User: The target is an N-acetyltransferase domain-containing protein from the Terrabacteria group: MVTLRPMTEAEYQAFLEPSIREYAEDHVKDGEWSEEEALEKSRKEFYDLLPQGLETPNHYLFTIVNEEQQNVGMIWFMLHKRQGKLAAFIYDVKVDEPFRRRGYASQAFRELEHKVREFGGSKIALHVFGHNHGAIQLYTKLGYGVTNLHMAKDI

The starting binder is a nanobody, numbered sequentially rather than by an antibody scheme: QVQLQESGGGSVQPGGSLTLSCAASGYTFIPPRTGWFRQAPGKENEGVAAITINSGRTTYADSVKGRFTISRDNAKDTVYLRMNSLKPEDTAIYYCASRVIYSIRRGSSTYWGQGTQVTVSS

The predicted pose of the binder on its target:
């Protein structure tokens, strides 16, 4: 069983810079951003999401902690109210490589459901790429349903 | 499927005012940033103003500071551009655009509206 604990400032800083770099690199790979501008654009988008860091209203960055008190990963979600209903949207989930394939991701999502219910939320939404079959299988097992699909065919 | 619909364009005399609206529909997540862009005949597309949806932080092009105000109504999923003291050089097609981040792990898109004409006759 895992617990979700708010990130410390040190954990946040250790998360932030690598995440900014990776996000920038992915957009260069996709051809959306030039190498020259990518890092600045990525930093701007992270600042748009988290202008007050860990204190940004409605954003929650948690460290996933196992029963042995080890930090095994993180979850970042936002709470938002839409049409009178409170819902969570997940921006990032990561289980660190040494701890993968031990059920920690599944346990973390179950704990997230409890957290979101405690906030008064009734929905959790996320985005997953179609090629990420493992994540899709996990989310299906946890009871997530598909709301949107983007499909393409080369001809 | 995000859709953006602009409205509020039209013709005005120099010194006049218009308010543009950008209504969003069809998304299950909140875009972090929405902004207005414009394209005048023979010119490149220019960023005009932008607002972050979660914090309300705004930015403006130097050419419109003090004259234009961007605002949001999150309950209506609508962003507004109030344009005062309009000049002939403000004549353009105005587009709203929303930057959506699906995941910090390779998921983002920019959605564009169809545009609305603003004409300031000299």
């Amino acid at each position: 069983m895992v617990t979700l604990r708010p990130m410390t400032e040190a954990e946040y800083q250790a998360f932030l810079e690598p995440s900014i770099r990776e996000y920038a690199e992915d957009h260069v790979k996709d051809g959306e951003w030039s190498e020259e501008e990518a890092l600045e654009k990525s930093r701007k988008e992270f600042y748009d999401l988290l202008p007050q860091g860990l204190e940004t209203p409605n954003h929650y960055l948690f460290t996933i902690v196992n029963e042995e008190q080890q930090n095994v990963g993180m979850i970042w979600f936002m709470l938002h109210k839409r049409q009178g209903k409170l819902a969570a949207f997940i921006y990032d989930v990561k289980v660190d490589e040494p701890f993968r394939r031990r059920g920690y991701a599944s346990q973390a999502f179950r704990e997230l459901e409890h957290k979101v219910r405690e906030f008064g939320g009734s929905k959790i939404a996320l985005h997953v790429f179609g090629h990420n079959h493992g994540a899709i299988q996990l989310y299906t097992k946890l009871g997530y349903g598909v709301t949107n699909l983007h499909m393409a065919k080369d001809i | 499927q995000v859709q953006l619909q602009e409205s509020g364009g039209g013709s005005v005399q120099p010194g006049g005012s218009l308010t543009l609206s950008c209504a969003a529909s069809g998304y299950t997540f909140i875009p972090p940033r929405t902004g207005w862009f414009r394209q005048a005949p023979g010119k490149e597309n220019e960023g005009v103003a932008a607002i972050t949806i979660n914090s309300g932080r705004t930015t403006y092009a130097d050419s419109v500071k003090g004259r234009f105000t961007i605002s949001r109504d999150n309950a209506k999923d609508t962003v507004y551009l109030r344009m005062n003291s309009l000049k002939p050089e403000d004549t353009a097609i105005y587009y709203c655009a929303s930057r959506v981040i699906y995941s910090i792990r390779r998921g983002s898109s920019t959605y564009w509206g169809q545009g609305t004409q603003v004409t300031v006759s000299s």

Where does it sit?

Advisor: All structures and outcomes here are computed predictions, not measurements. The binder's CDR3 reaches between target helices bearing Glu22, His27, Glu45 and Phe46 and strands bearing Trp76, Tyr91 and Asp92. CDR1 lies along the target's Met78, His80 and Arg82, and CDR2 meets its Asp48 and Leu49. Each variant is compared with the reference, the best design so far.

User: Binder Arg99 forms salt bridges with target Glu32 and Glu45, and binder Arg105 with target Glu22 and Asp92. Should R99E+R105Y be avoided?

Advisor: Yes, predicted binding drops sharply. No reliable complex emerges, so new contacts are unknown. Putting a negative charge among the target's glutamates is a plausible cause, though both arginines go at once.

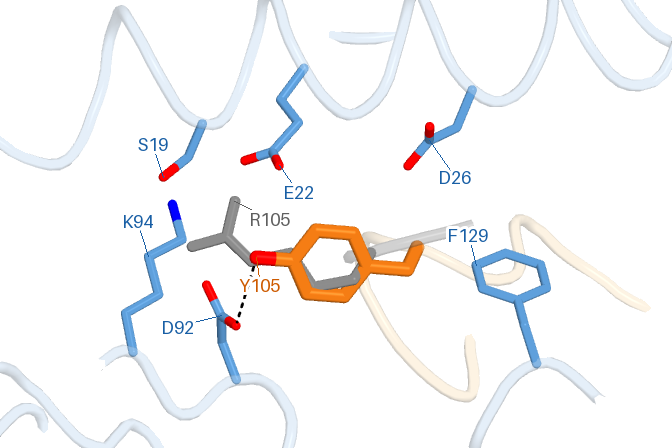
R105Y near target Glu22, Asp92 and Lys94, with the old side chain gray, the new one orange and target residues blue. The close-ups each come from a single predicted structure, whose polar contacts are dashed; a bond that most other predictions lack is treated as absent in the text.

User: Binder Ser103 only grazes target Tyr23 and Tyr91, and binder Gly107 grazes target Phe129. What verdict would you give S103I+G107S?

Advisor: Favourable; predicted binding goes up, and this becomes the reference. Ile103 nestles against the target's Tyr23, Phe46, Leu49, Trp76, Tyr91 and Asp92, while Ser107 makes only light contact. Filling a largely hydrophobic pocket probably helps, although the pair doesn't separate the contributions.

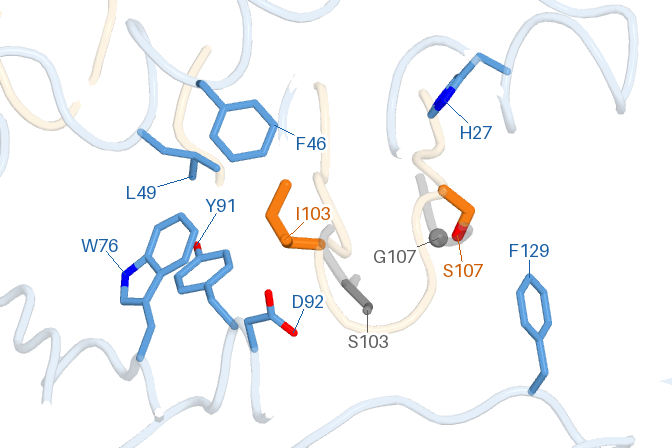
S103I+G107S with target Phe46, Leu49, Trp76, Tyr91 and Phe129.

User: Binder Tyr27 rests on target Arg82 and makes a backbone hydrogen bond to it, while binder Arg33 sits near the like-charged target Lys44. Would Y27Q+R33P mature affinity?

Advisor: No, it erodes predicted affinity severely. Neither new residue keeps a stable contact, and binder Ile30 and Pro32 lose packing too. Removing the aromatic ring, or constraining the backbone with proline, may unsettle CDR1.

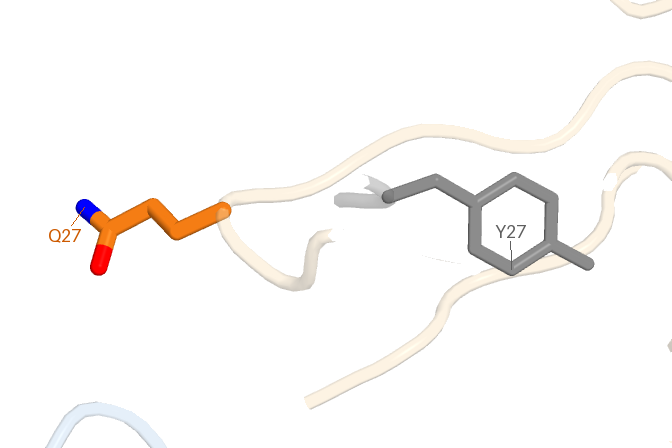
Y27Q, with the old binder laid onto the new pose and no target residue close enough to draw.

User: Binder Arg105 now lies against target His127, Val128 and Phe129, and binder Ser108 hydrogen-bonds to target His27. Is R105S+S108A better, worse or a tie?

Advisor: Better in the predictions, so it is the new reference. Ser105 hydrogen-bonds to the target's His127 and still touches Phe129, which binder Ser107 now also leans on. Ala108 just brushes target Tyr23 and His27. Arg105 has no salt bridge in the outgoing reference, so a compact polar residue may fit at less cost.

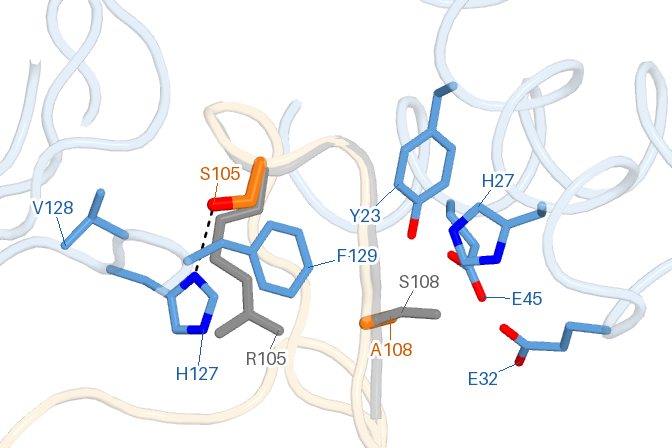
R105S+S108A with target Tyr23, His27, His127 and Phe129.

User: Binder Asn54 hydrogen-bonds to the backbone of target Asp48 and Leu49, and binder Ser105 to target His127. Is N54K+S105D an upgrade or a downgrade?

Advisor: A predicted downgrade. Lys54 gives up those bonds and reaches the target's Thr56 and Pro57 backbone. Asp105 keeps the His127 bond and adds one to the target's Phe129 backbone, but binder Arg33 loses its salt bridge with target Asp48. The cost may lie in losing asparagine's close fit or adding negative charge to an acidic site.

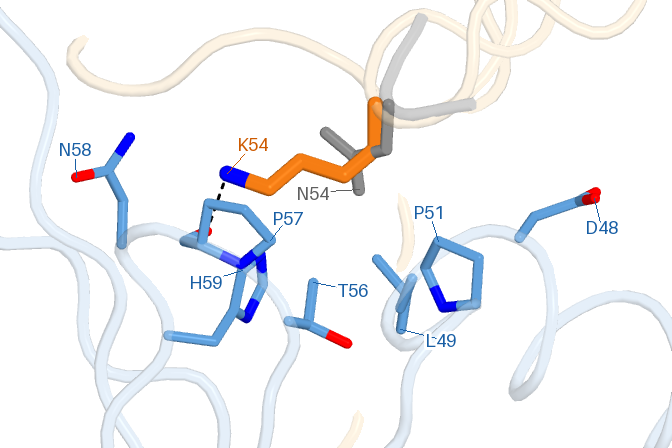
N54K with target Asp48, Leu49, Pro51, Thr56 and Pro57.

User: Binder Ile103 fills the pocket around target Phe46 and Trp76, and binder Ala108 skims target Tyr23 and His27. Should I103V+A108T be avoided?

Advisor: Yes, modelled binding falls steeply. Val103 no longer reaches the target's Tyr23 or Leu49, while Thr108 presses against Tyr23. Valine is a carbon shorter than isoleucine and may underfill the pocket; threonine may also crowd its spot.

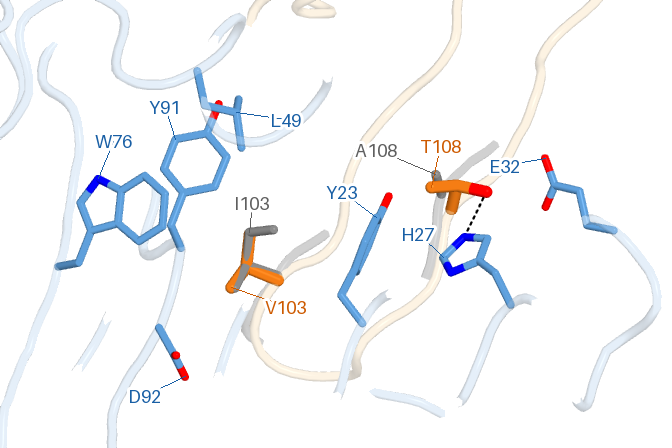
I103V+A108T with target Tyr23, His27, Leu49, Trp76 and Tyr91.

User: Binder Ser107 leans on target Phe129, next to the lightly engaged Ala108. What is your verdict on S107G+A108G?

Advisor: Unfavourable; predicted binding goes down. Gly107 trades the Phe129 contact for a backbone hydrogen bond to target Tyr23, and Gly108 has only glancing contacts. Adjacent glycines probably make the loop more flexible and costlier to order.

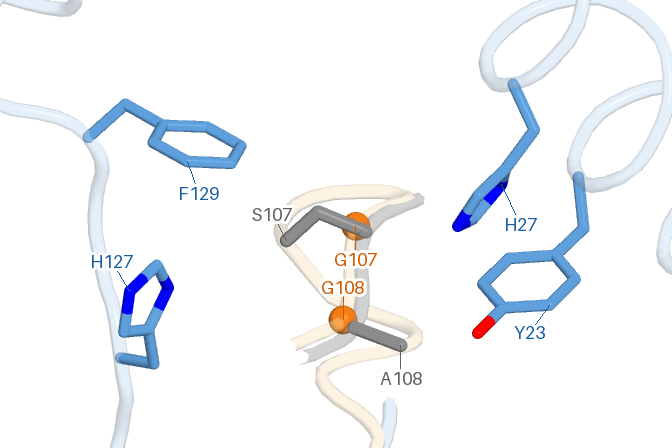
S107G+A108G with target Tyr23, His27, His127 and Phe129.

User: Binder Phe29 and Tyr102 both touch target Phe89, and Tyr102 also meets target His127. Would F29L+Y102A count as affinity-maturing?

Advisor: No, predicted affinity erodes badly. Leu29 still reaches Phe89, but Ala102 keeps only His127, and binder Asn54 loses its hydrogen bonds to the target backbone. Losing the tyrosine's broad surface is a reasonable suspect, though unproven by this pair.

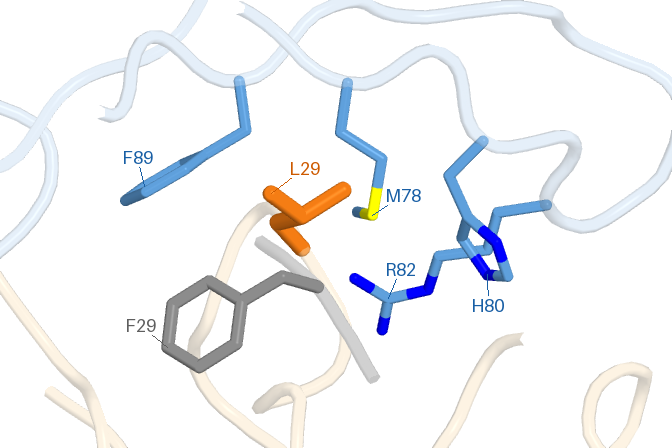
F29L with target Met78, His80, Arg82 and Phe89.

User: Binder Tyr102 spans target Phe89 and His127, beside Ile103 in its pocket. How would you tag Y102W+I103T: better, worse or tie?

Advisor: Worse by a wide margin in the predictions, with no dependable pose to inspect. Threonine would bring a hydroxyl into hydrophobic surroundings, and tryptophan may be too bulky next door.

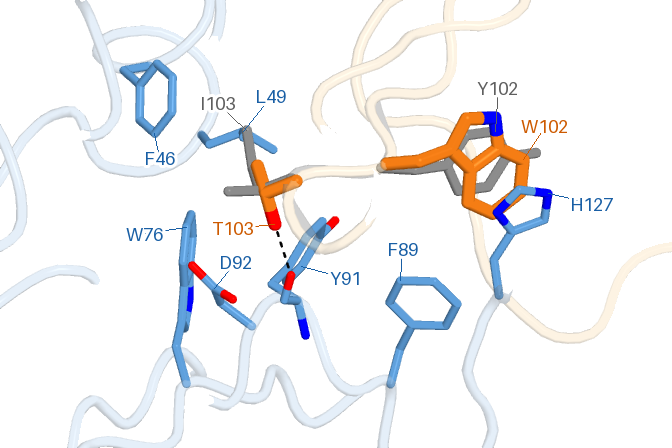
Y102W+I103T with target Phe46, Trp76, Phe89, Tyr91 and His127.

User: Binder Arg99 pairs with target Glu32 and Glu45, and binder Ser107 touches target Phe129. Upgrade or downgrade for R99F+S107F?

Advisor: A large predicted downgrade. Phe107 still meets Phe129, but Phe99 finds no lasting partner. The lost salt bridges are the likelier cause, since a neutral ring cannot balance the glutamates' charge.

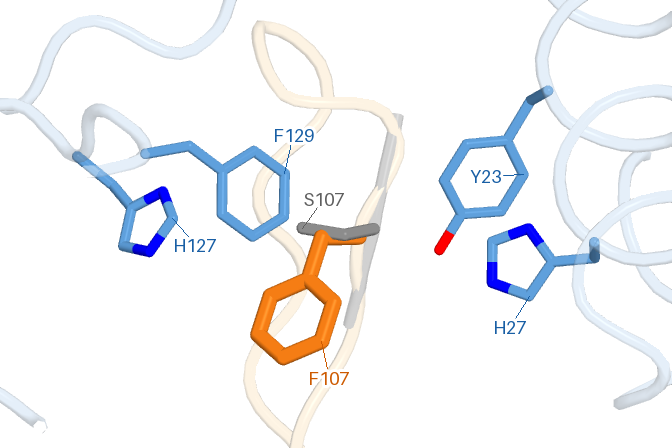
S107F with target Tyr23, His27, His127 and Phe129.

User: Binder Thr28 makes a backbone hydrogen bond to target His80, and binder Ile103 occupies the pocket. Should T28N+I103T be avoided?

Advisor: Yes, binding is expected to drop heavily. Asn28 touches target Ala125 and hydrogen-bonds to Thr147. Thr103 keeps the target's Phe46 and Trp76 and bonds to its Tyr91 backbone, but loses Tyr23 and Leu49. New hydrogen bonds apparently don't replace hydrophobic filling, though Asn28 may share the blame.

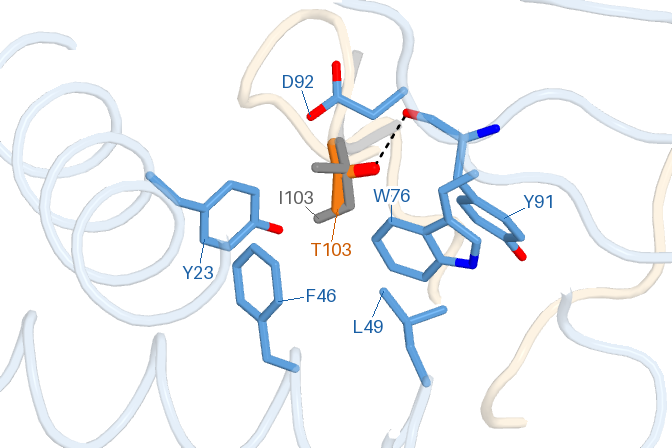
I103T with target Tyr23, Phe46, Leu49, Trp76 and Tyr91.

User: Binder Phe29 rests on target Phe89, and binder Ile30 hardly reaches target His80. Your verdict on F29N+I30D?

Advisor: Neutral; predicted binding is about flat, and the reference stays. Asn29 retains Phe89 and hydrogen-bonds to target Tyr91, while Asp30 touches target Met78 and bonds to His80. Binder Asp77 loses its salt bridge with target Arg82. Gains may offset losses, and this stretch seems to tolerate polar side chains.

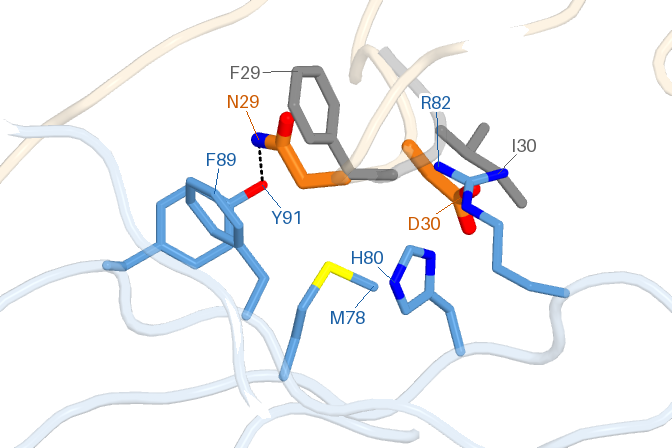
F29N+I30D with target Met78, His80, Phe89 and Tyr91.

User: Binder Pro32 lies against target Asp48 and Leu49, and binder Arg57 against target Tyr47. Would P32L+R57F mature affinity?

Advisor: Yes, predicted affinity improves, making this the reference. Leu32 keeps both contacts and extends to target Glu45, whereas Phe57 only brushes target Lys44. Binder Tyr27 gains the target's Ala87 and Lys123, and binder Ser55 bonds to target Asp48, which Arg33 releases. Leucine's longer reach may help, but so may the wider resettling.

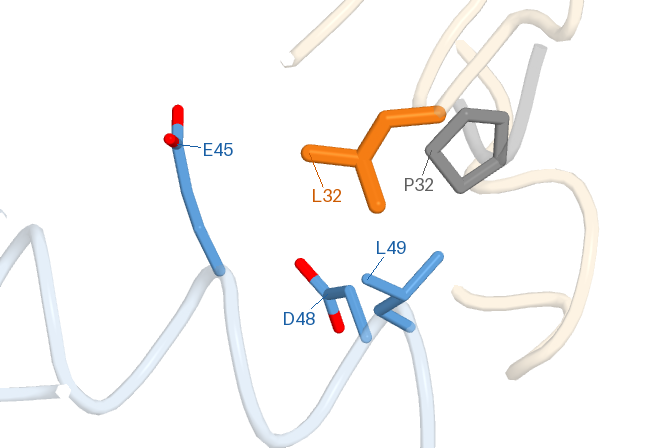
P32L with target Glu45, Asp48 and Leu49.

User: Binder Arg99 still bridges target Glu32 and Glu45, and binder Tyr102 rests on target His127. Better, worse or tie for R99N+Y102R?

Advisor: Much worse, as modelled. Arg102 keeps His127, but Asn99 holds no steady contact, and binder Arg33 switches from target Glu45 to Asp48. Acidic, aromatic and neutral polar replacements for Arg99 all accompany large losses, suggesting that its positive charge matters.

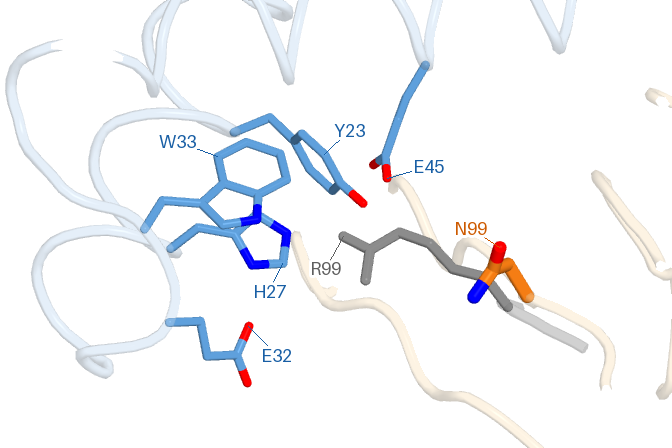
R99N with target Tyr23, His27, Glu32, Trp33 and Glu45.

User: Binder Ile101 contacts target Tyr23 and Leu49. Binder Arg106 lies along target Glu22 and Tyr23 and forms a salt bridge with Asp26. Is I101G+R106Y an upgrade or a downgrade?

Advisor: A severe predicted downgrade, with no trustworthy arrangement of the complex. The pair removes both a hydrophobic side chain and a complementary charge, and either loss could be responsible.

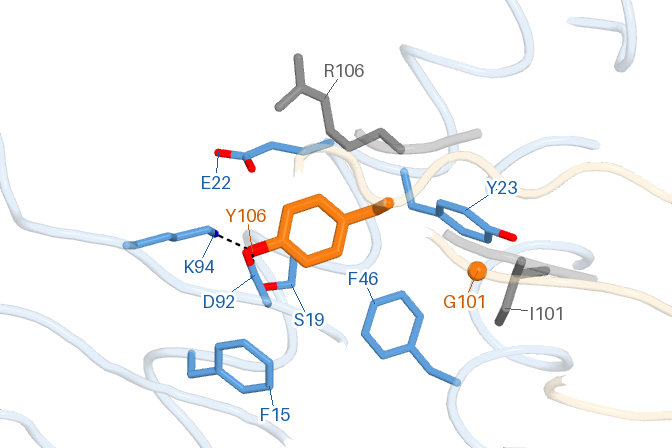
I101G+R106Y with target Glu22, Tyr23, Phe46 and Asp92.

User: Binder Tyr27 touches target Arg82, Ala87 and Lys123. Binder Ser55 hydrogen-bonds to target Asp48 and touches Pro51. Should Y27F+S55R be avoided?

Advisor: Yes, predicted binding drops. Phe27 has just a backbone hydrogen bond to Arg82, binder Gly26 and Phe29 lose theirs, and Arg55 settles on no partner. Tyrosine's hydroxyl may help seat CDR1, or arginine may be too long for its spot.

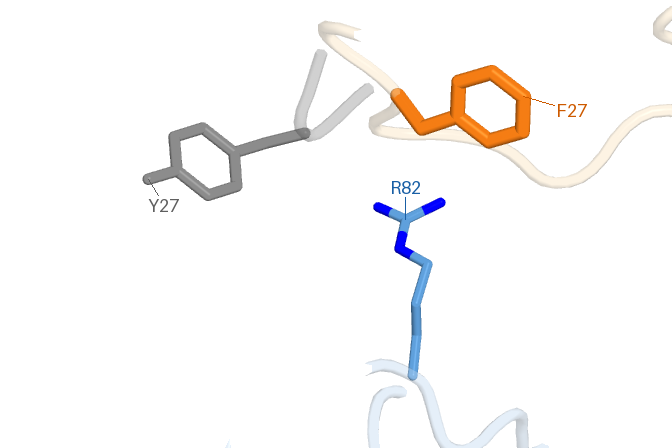
Y27F with target Arg82, the old binder laid onto the new pose.

User: Binder Phe29 makes a backbone hydrogen bond to target Arg82, and binder Ser55 meets target Asp48 and Pro51. What verdict does F29I+S55D get?

Advisor: Neutral; computed binding is roughly unchanged, so the reference stands. Ile29 preserves the backbone bond, which needs no particular side chain. Asp55 keeps Pro51 but sits near the like-charged Asp48, and the contacts don't explain why that is tolerated.

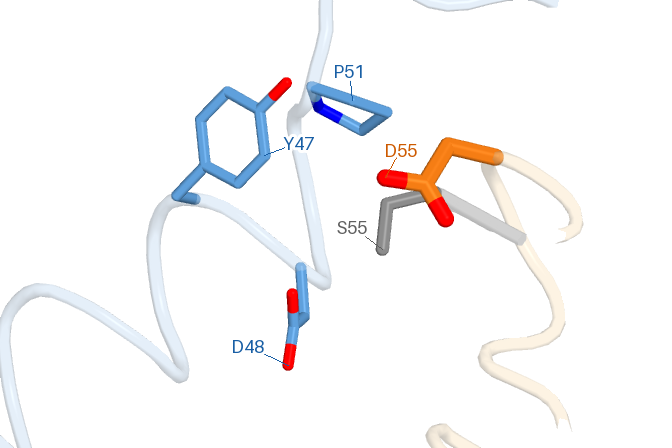
S55D with target Tyr47, Asp48 and Pro51.

User: Binder Ile103 contacts target Phe46, Leu49, Trp76, Tyr91 and Asp92, and binder Ser107 target Phe129. Would I103N+S107G be affinity-maturing?

Advisor: No, predicted affinity erodes greatly, and the binder shifts position. Asn103 abandons the pocket to hydrogen-bond with target His127, while Gly107 scarcely reaches Phe129. A polar amide probably cannot anchor the loop as isoleucine does.

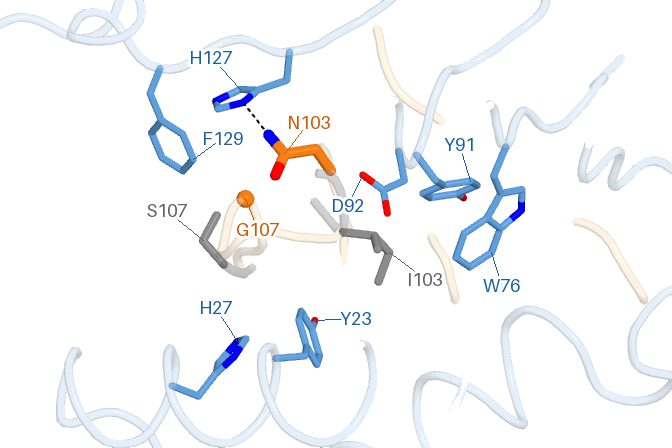
I103N+S107G with target Trp76, Tyr91, Asp92, His127 and Phe129.

User: Which design is best overall?

Advisor: The one carrying P32L+R57F+S103I+R105S+G107S+S108A. It is predicted to bind far better than the start, with a confidently modelled interface: QVQLQESGGGSVQPGGSLTLSCAASGYTFIPLRTGWFRQAPGKENEGVAAITINSGFTTYADSVKGRFTISRDNAKDTVYLRMNSLKPEDTAIYYCASRVIYIISRSASTYWGQGTQVTVSS

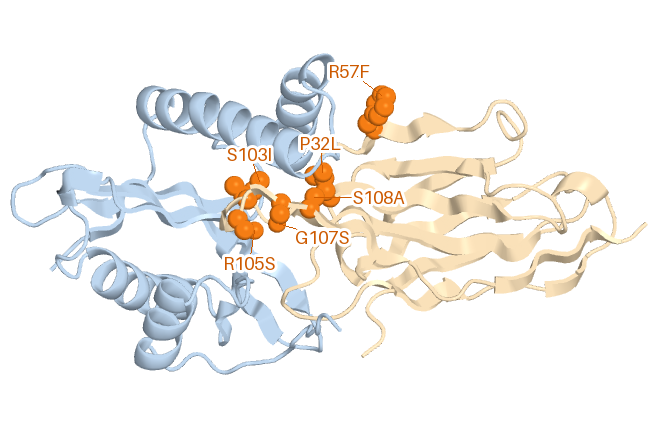
The final complex, target pale blue and binder pale orange, with side chains that differ from the start as orange spheres.

User: What does this target want from a binder?

Advisor: The predictions favor a hydrophobic CDR3 anchor flanked by positive charges, with the caution that all substitutions come in pairs. The clearest patterns are binder Ile103 in the pocket of target Phe46, Leu49, Trp76 and Tyr91, and binder Arg99 against target Glu32 and Glu45. With less evidence, they favor keeping binder Ile101 by target Tyr23, Tyr102 by target His127 and Arg106 by target Asp26. Small residues suit binder positions 105, 107 and 108, as serine, serine and alanine.

Outside CDR3, they favor binder Tyr27 against target Arg82, Leu32 over target Glu45 and Leu49, and Asn54 bonding to the target backbone. Phe57 comes along with Leu32 but makes little contact, and binder positions 29, 30 and 55 accept some variety.

They disfavor smaller or polar residues at binder position 103, losing the charge at 99, adjacent glycines at 107 and 108, and proline at 33 paired with loss of Tyr27.